# A nanobody against a helical face of an anti-sigma factor antagonist

The surface covered by this nanobody was a largely helical face of an anti-sigma factor antagonist from Bacillales. One helix and the loop leading into it formed much of the site, flanked by further helical segments. Hydrophobic side chains and glycines filled the middle, with lysines toward one edge.

The target sequence, which may represent one domain of the protein: MNLSVSVKEGENSNIAYVSGEVDVYTASKLKEALNPLAEQENKDLFVDLSDVEYIDSTGLGIFIGTLKITEKSGSRLKLKGLNDRVKRLFEITGLNEVIEIDGSKREEA

The starting nanobody, a VHH of 113 residues: QVQLQESGGGLVQAGGSLRLSCAASGNSFSDALMGWYRQAPGKEREFVAAINEDGFAVYADSVKGRFTISRDNAKNTVYLQMNSLKPEDTAVYYCASELGDYWGQGTQVTVSS

All structures and effects on binding described here came from computation, and none was measured. Residues are numbered sequentially along each chain, not by an antibody numbering scheme.

In the starting model, the binder's CDR1 placed D31 in a hydrogen bond with target S57, A32 against target T58, and L33 against target L60 and T93. Framework residues Y37 and F47 met target T93 and G94. CDR2 ran along the target's G61 to K68 stretch and reached its K31 and V98, while CDR3 contributed L99. Each candidate carried one binder mutation and was compared with the incumbent, the best design up to that point.

## CDR3 and the start of the target helix

The mutation L99F was predicted to be harmful. The binder's leucine had rested against target D56, S57 and L60, where a loop turns into the helix. Phenylalanine kept those neighbors and also reached target L89, so the contacts alone did not explain the setback. A rigid, flat ring may have fitted this spot less comfortably than leucine did.

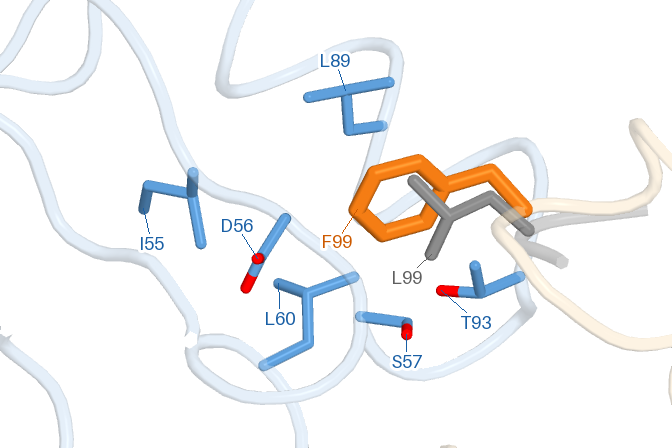
L99F near target D56, S57, L60 and L89, with the old side chain in gray, the new one in orange and target residues in blue. The close-ups each come from a single predicted structure, whose polar contacts are dashed; a bond that most other predictions lack is treated as absent in the text.

A smaller side chain at the same position, L99V, was predicted to be harmless. Valine gave up target D56, kept S57 and L60, and picked up T93, while the binder's L33 traded target T93 for S57. The two hydrophobic residues seemed able to share out the same patch differently. With no clear gain, the starting design remained the incumbent.

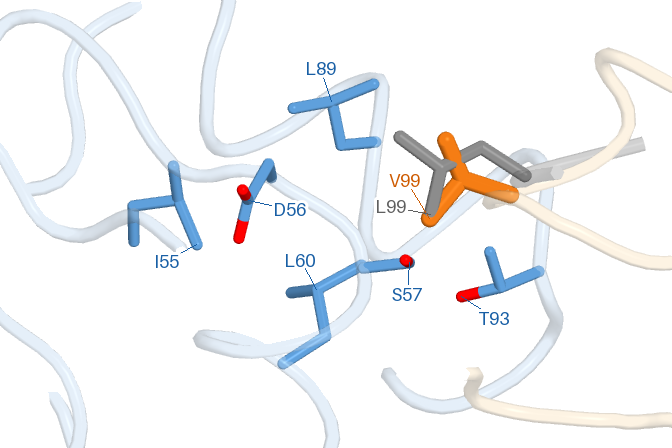
L99V shown with target D56, S57, L60 and T93.

## CDR2 and CDR3 along the helix

In CDR2, N52L came out as harmless in the prediction and was not adopted. The binder's asparagine had lain against target G61 and hydrogen-bonded to its backbone, which a glycine leaves unusually accessible. Leucine could not make that bond and instead met target I64 and K68 in a shifted pose. Binder L33 and F56 gained target I64, and binder D54 formed a salt bridge with target K68. In exchange, binder A32 left target T58, and binder L33 left target L60 and T93. The new contacts apparently offset the lost ones.

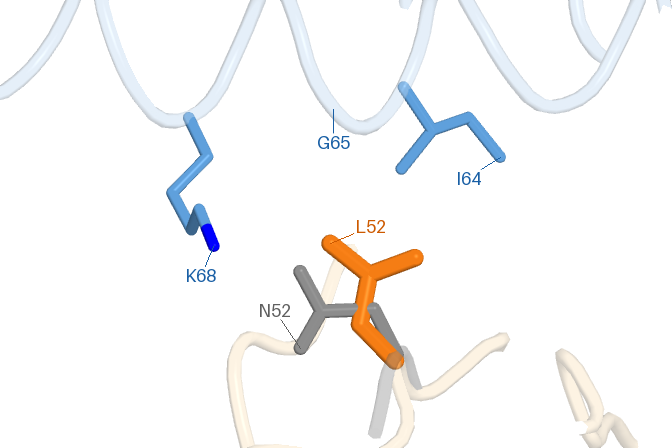
N52L with target I64, G65 and K68, the old binder laid onto the new pose.

N52P was predicted to be very harmful. The model could no longer place the binder with confidence, so there were no reliable new contacts to read. Proline lacks the amide that had bonded to target G61, and its ring restricts the backbone, which may have distorted CDR2.

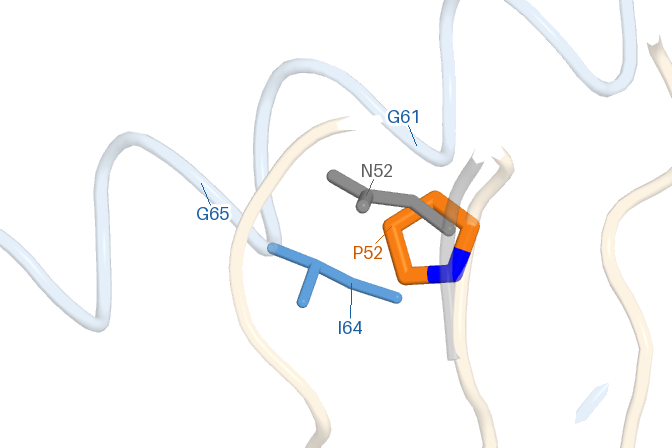
N52P beside target G61, I64 and G65, with the variant laid onto the earlier design's pose.

Back in CDR3, the prediction for L99E was harmful. Glutamate made a hydrogen bond to the backbone of target S57 and touched S57 and L89, but lost leucine's contacts with target D56 and L60. A carboxylate is costly to remove from water, and this one was brought near an acidic target residue. The new bond probably could not repay that cost and the lost hydrophobic packing.

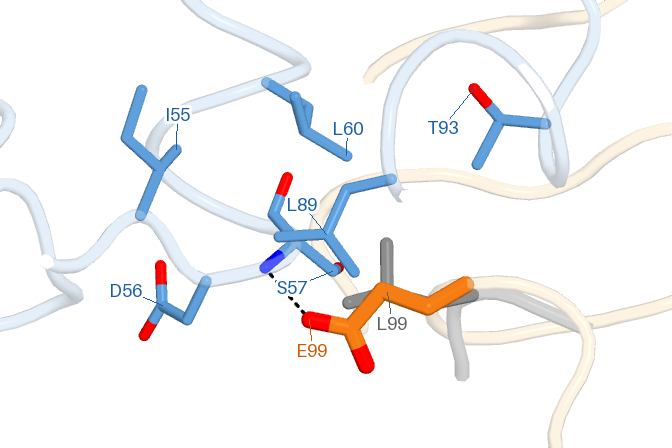
L99E among target D56, S57, L60 and L89.

D54I, in CDR2, was predicted to be severely harmful. The binder's aspartate had formed a salt bridge with target K31, which isoleucine cannot do, and no trustworthy pose emerged for this candidate. The charge pair may have helped to locate the loop, although aspartate also suits tight turns, and this one substitution could not separate the two roles.

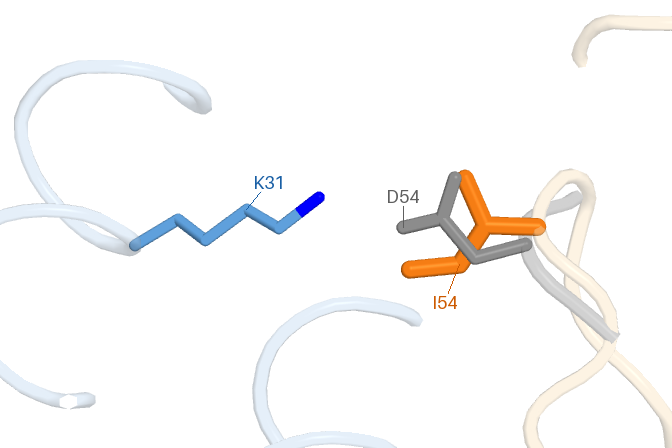
D54I and target K31, with the variant laid onto the earlier design's pose.

Serine at binder position 52, N52S, was predicted to be harmful. The shorter side chain lost the bond to target G61 and found no lasting partner. The pose shifted: binder D54 paired with target K68, and binder F56 gained target I64 and L67, while binder A32 and L33 lost the same contacts as in N52L. Leucine had supplied packing of its own after a similar shift. Serine supplied none, which plausibly explained the difference.

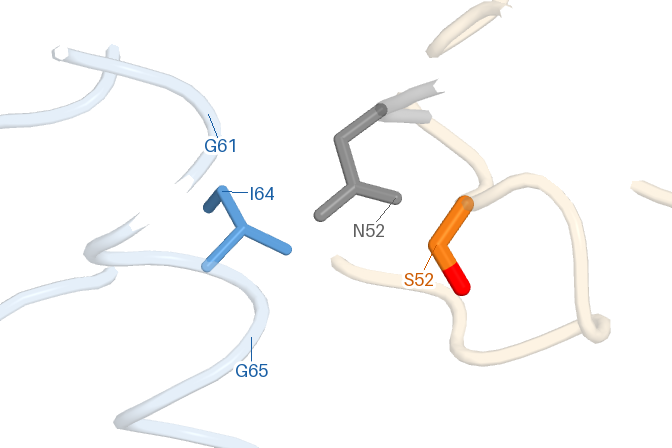
N52S near target G61, I64 and G65.

## The hydrophobic middle of the site

For the CDR2 mutation V58M, the predicted effect was very harmful. The binder's valine had sat against target I64 and V98, bridging two helical segments with a compact hydrophobic group. With methionine, the placement of the binder became uncertain. The longer chain may have needed more room than this spot offered.

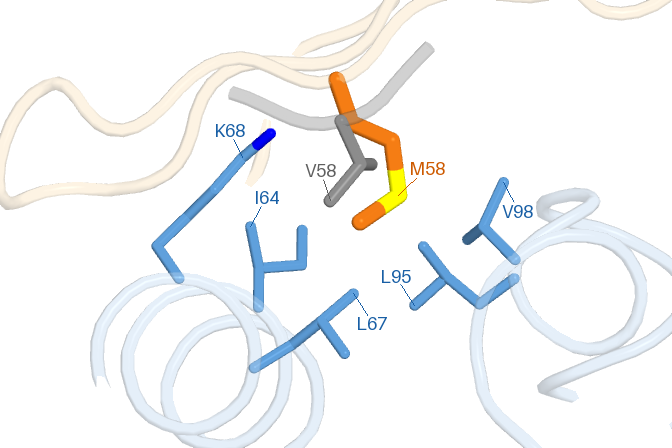
V58M with target I64, L67, L95 and V98.

The same amino acid in CDR3, L99M, was predicted to be harmless. Methionine preserved leucine's contacts with target D56, S57 and L60 and extended to L89 and T93. A flexible, nonpolar chain appeared to suit this patch, but its wider reach brought no clear advantage, and the incumbent stayed.

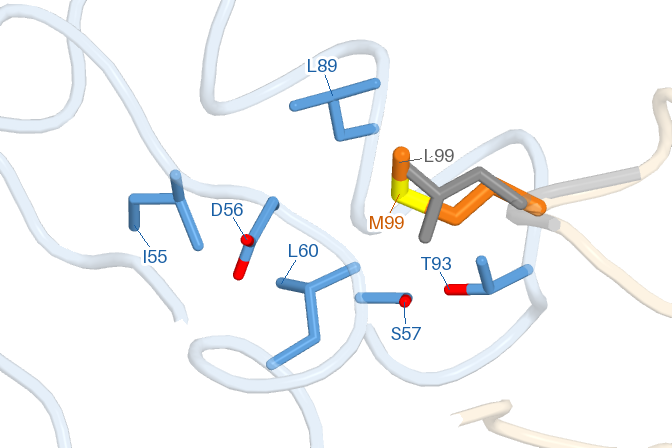
L99M alongside target D56, S57, L60, L89 and T93.

V58L was predicted to be strongly harmful. As with methionine, the model found no dependable pose to replace the one in which the binder's valine met target I64 and V98. Leucine is only one carbon larger, but it branches farther from the backbone. Hydrophobic character alone was evidently not enough here, and size or shape probably mattered.

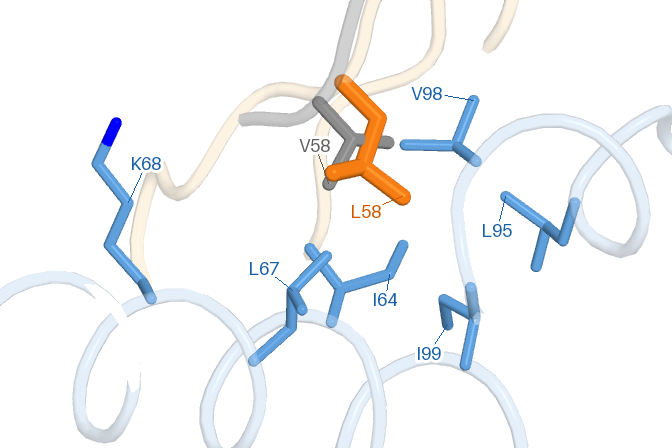
V58L near target I64, L67, L95 and V98.

In CDR1, the model rated L33F as harmful. The binder's leucine had touched target L60 and T93. Phenylalanine retained T93 but exchanged L60 for I64, suggesting that the ring could not occupy the place leucine had filled beside L60 and was a poorer fit elsewhere.

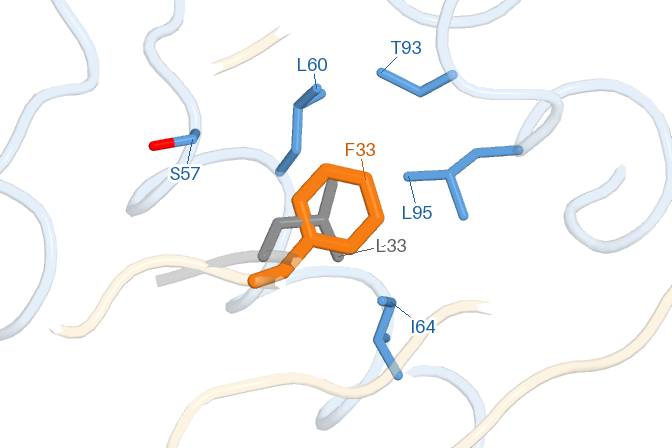
L33F with target L60, I64 and T93.

V58I was also predicted to be harmful. Isoleucine held on to target I64 and V98 and added L95. Farther away, binder L33 gained target S57, while binder A32 lost target T58. Isoleucine shares valine's branching next to the backbone, which may be why it fared less badly than leucine or methionine. Even so, its extra carbon seemed to disturb the seating of the binder.

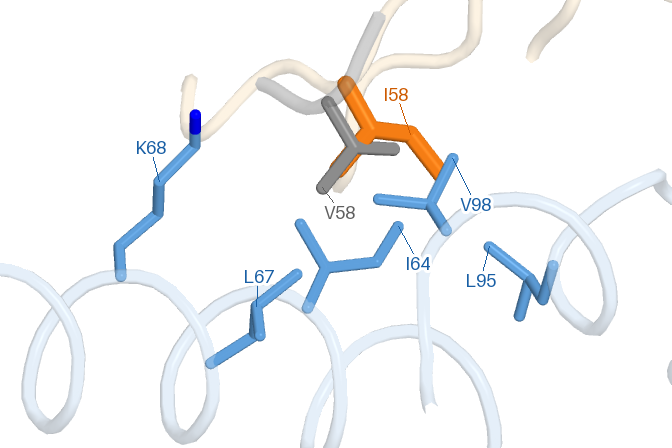
V58I among target I64, L95 and V98.

L99Q proved harmful in the prediction. In place of leucine's packing against target D56, S57 and L60, glutamine only grazed S57, and the binder's L33 lost target L60 and T93 as well. Because glutamine is uncharged, this result and L99E together suggested that polarity itself suited the position poorly.

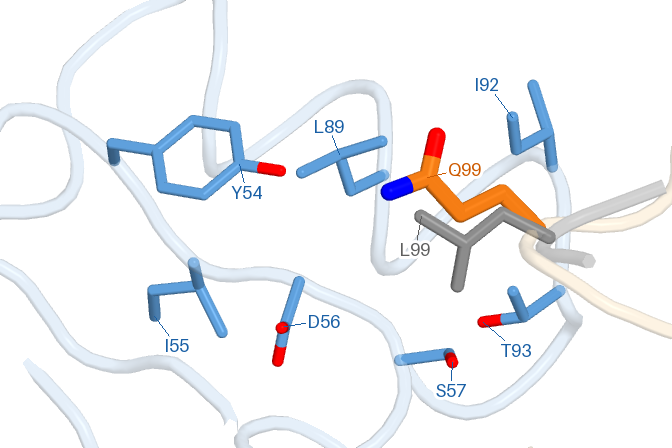
L99Q near target D56, S57, L89 and T93.

With V58Y, the candidate carried a mutation predicted to be highly harmful. Tyrosine kept target I64 and V98, reached G94 and L95, and hydrogen-bonded to the backbone of T93. That backbone had been the partner of binder Y37, which now lost both its bond and its packing there and bonded to the backbone of target I92 instead. Binder F47 gained target T93, and binder L33 lost target L60. The large ring appeared to win its contacts by displacing existing ones, consistent with limited room at this position.

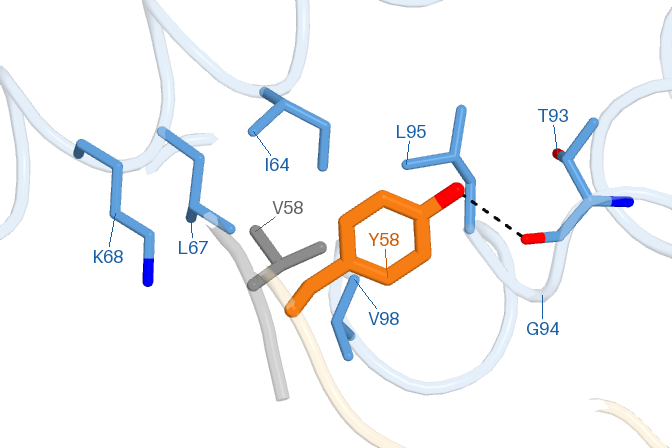
V58Y with target I64, T93, G94, L95 and V98.

## The CDR1 and CDR2 loops

The CDR2 mutation F56D was predicted to be helpful. The binder's phenylalanine had lain against target G65 and K68, whereas aspartate touched only G65 in this model. The contacts therefore did not account for the gain. A small acidic group may have suited this lysine-bearing edge better than a bulky ring, though no salt bridge from it was seen. This candidate became the incumbent.

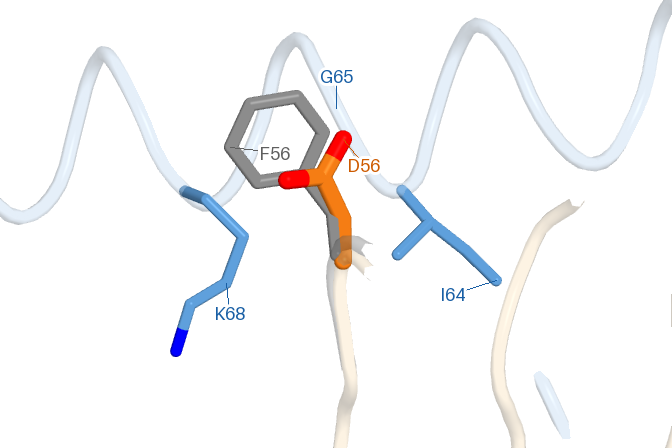
F56D beside target I64, G65 and K68.

Added to that design, F29A in CDR1 was predicted to be helpful. Neither phenylalanine nor alanine at this binder position made steady contact with the target, so any benefit was presumably indirect, perhaps through the way CDR1 settled. The incumbent now carried both F56D and F29A.

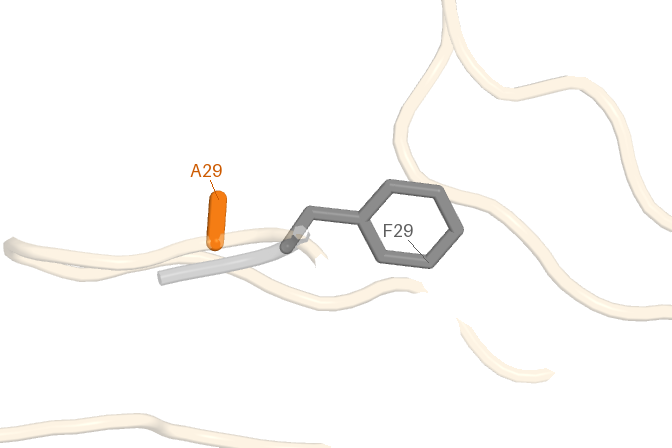
F29A, with no target residue close enough to be drawn.

A harmful effect was predicted for A57Y in CDR2. In the incumbent, the backbone of binder A57 formed a hydrogen bond with target K68. With tyrosine that bond disappeared, the new residue merely brushed target I64, and binder L33 lost target T93. The larger side chain may have moved the loop's backbone out of position while offering little in return.

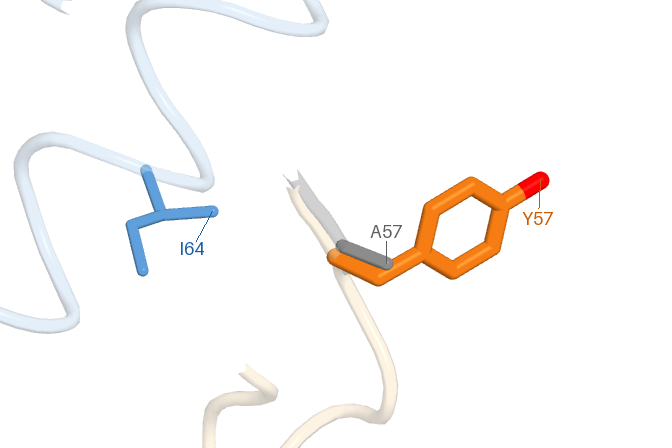
A57Y shown with target I64.

L33Q, in CDR1, was predicted to be very harmful. The incumbent's leucine had packed against target S57, L60 and T93. Glutamine made only faint contact with target S57, I64 and T93, and the hydrogen bond from binder D31 to target S57 was lost too. A polar amide was probably a poor match for this largely nonpolar patch, and the disturbance seemed to spread along the loop.

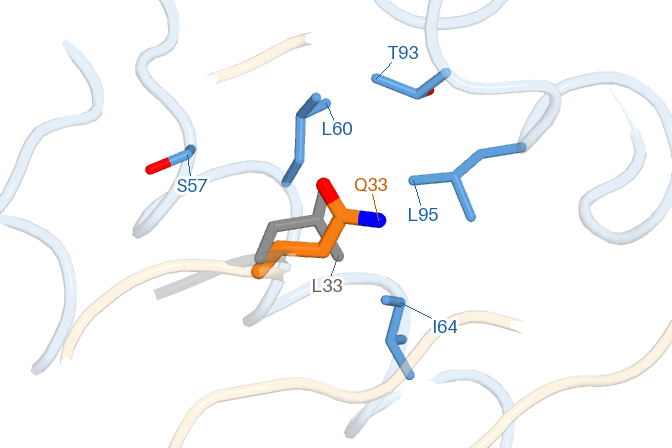
L33Q with target S57, L60, I64 and T93.

## The interface as a whole

The best design combined F29A and F56D. It was predicted to bind far better than the starting nanobody, and its interface was modelled with confidence. In that model, binder D56 touched both G65 and K68 of the target.

The final sequence: QVQLQESGGGLVQAGGSLRLSCAASGNSASDALMGWYRQAPGKEREFVAAINEDGDAVYADSVKGRFTISRDNAKNTVYLQMNSLKPEDTAVYYCASELGDYWGQGTQVTVSS

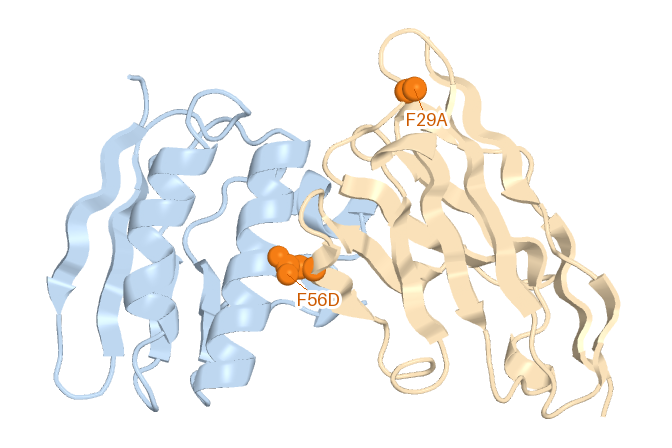
The final complex, with the target in pale blue, the binder in pale orange and the side chains changed by F29A and F56D as orange spheres.

The predictions favored nonaromatic hydrophobic side chains over the target's S57, L60 and T93 patch. Binder position 33 did best with leucine, while position 99 accepted leucine, valine or methionine. The aromatic and polar replacements tried at both positions lost ground. Against target I64 and V98, binder position 58 was stricter: valine beat every larger residue tried, even those that touched more of the target.

Around that core, the predictions favored keeping the binder's polar contacts: D54 with target K31, N52 with the backbone of target G61, and the backbone of a small residue at 57 with target K68. Leucine could stand in at 52 with a shift of pose, but serine and proline could not. Binder D31, A32, Y37 and F47 also contacted the target in the final model, though none was varied.

Finally, the predictions favored aspartate over phenylalanine at binder position 56, near target G65 and K68, and alanine over phenylalanine at 29, away from direct contact. They argued against adding bulk merely to reach more target residues, and against placing polar groups in the hydrophobic middle of the site.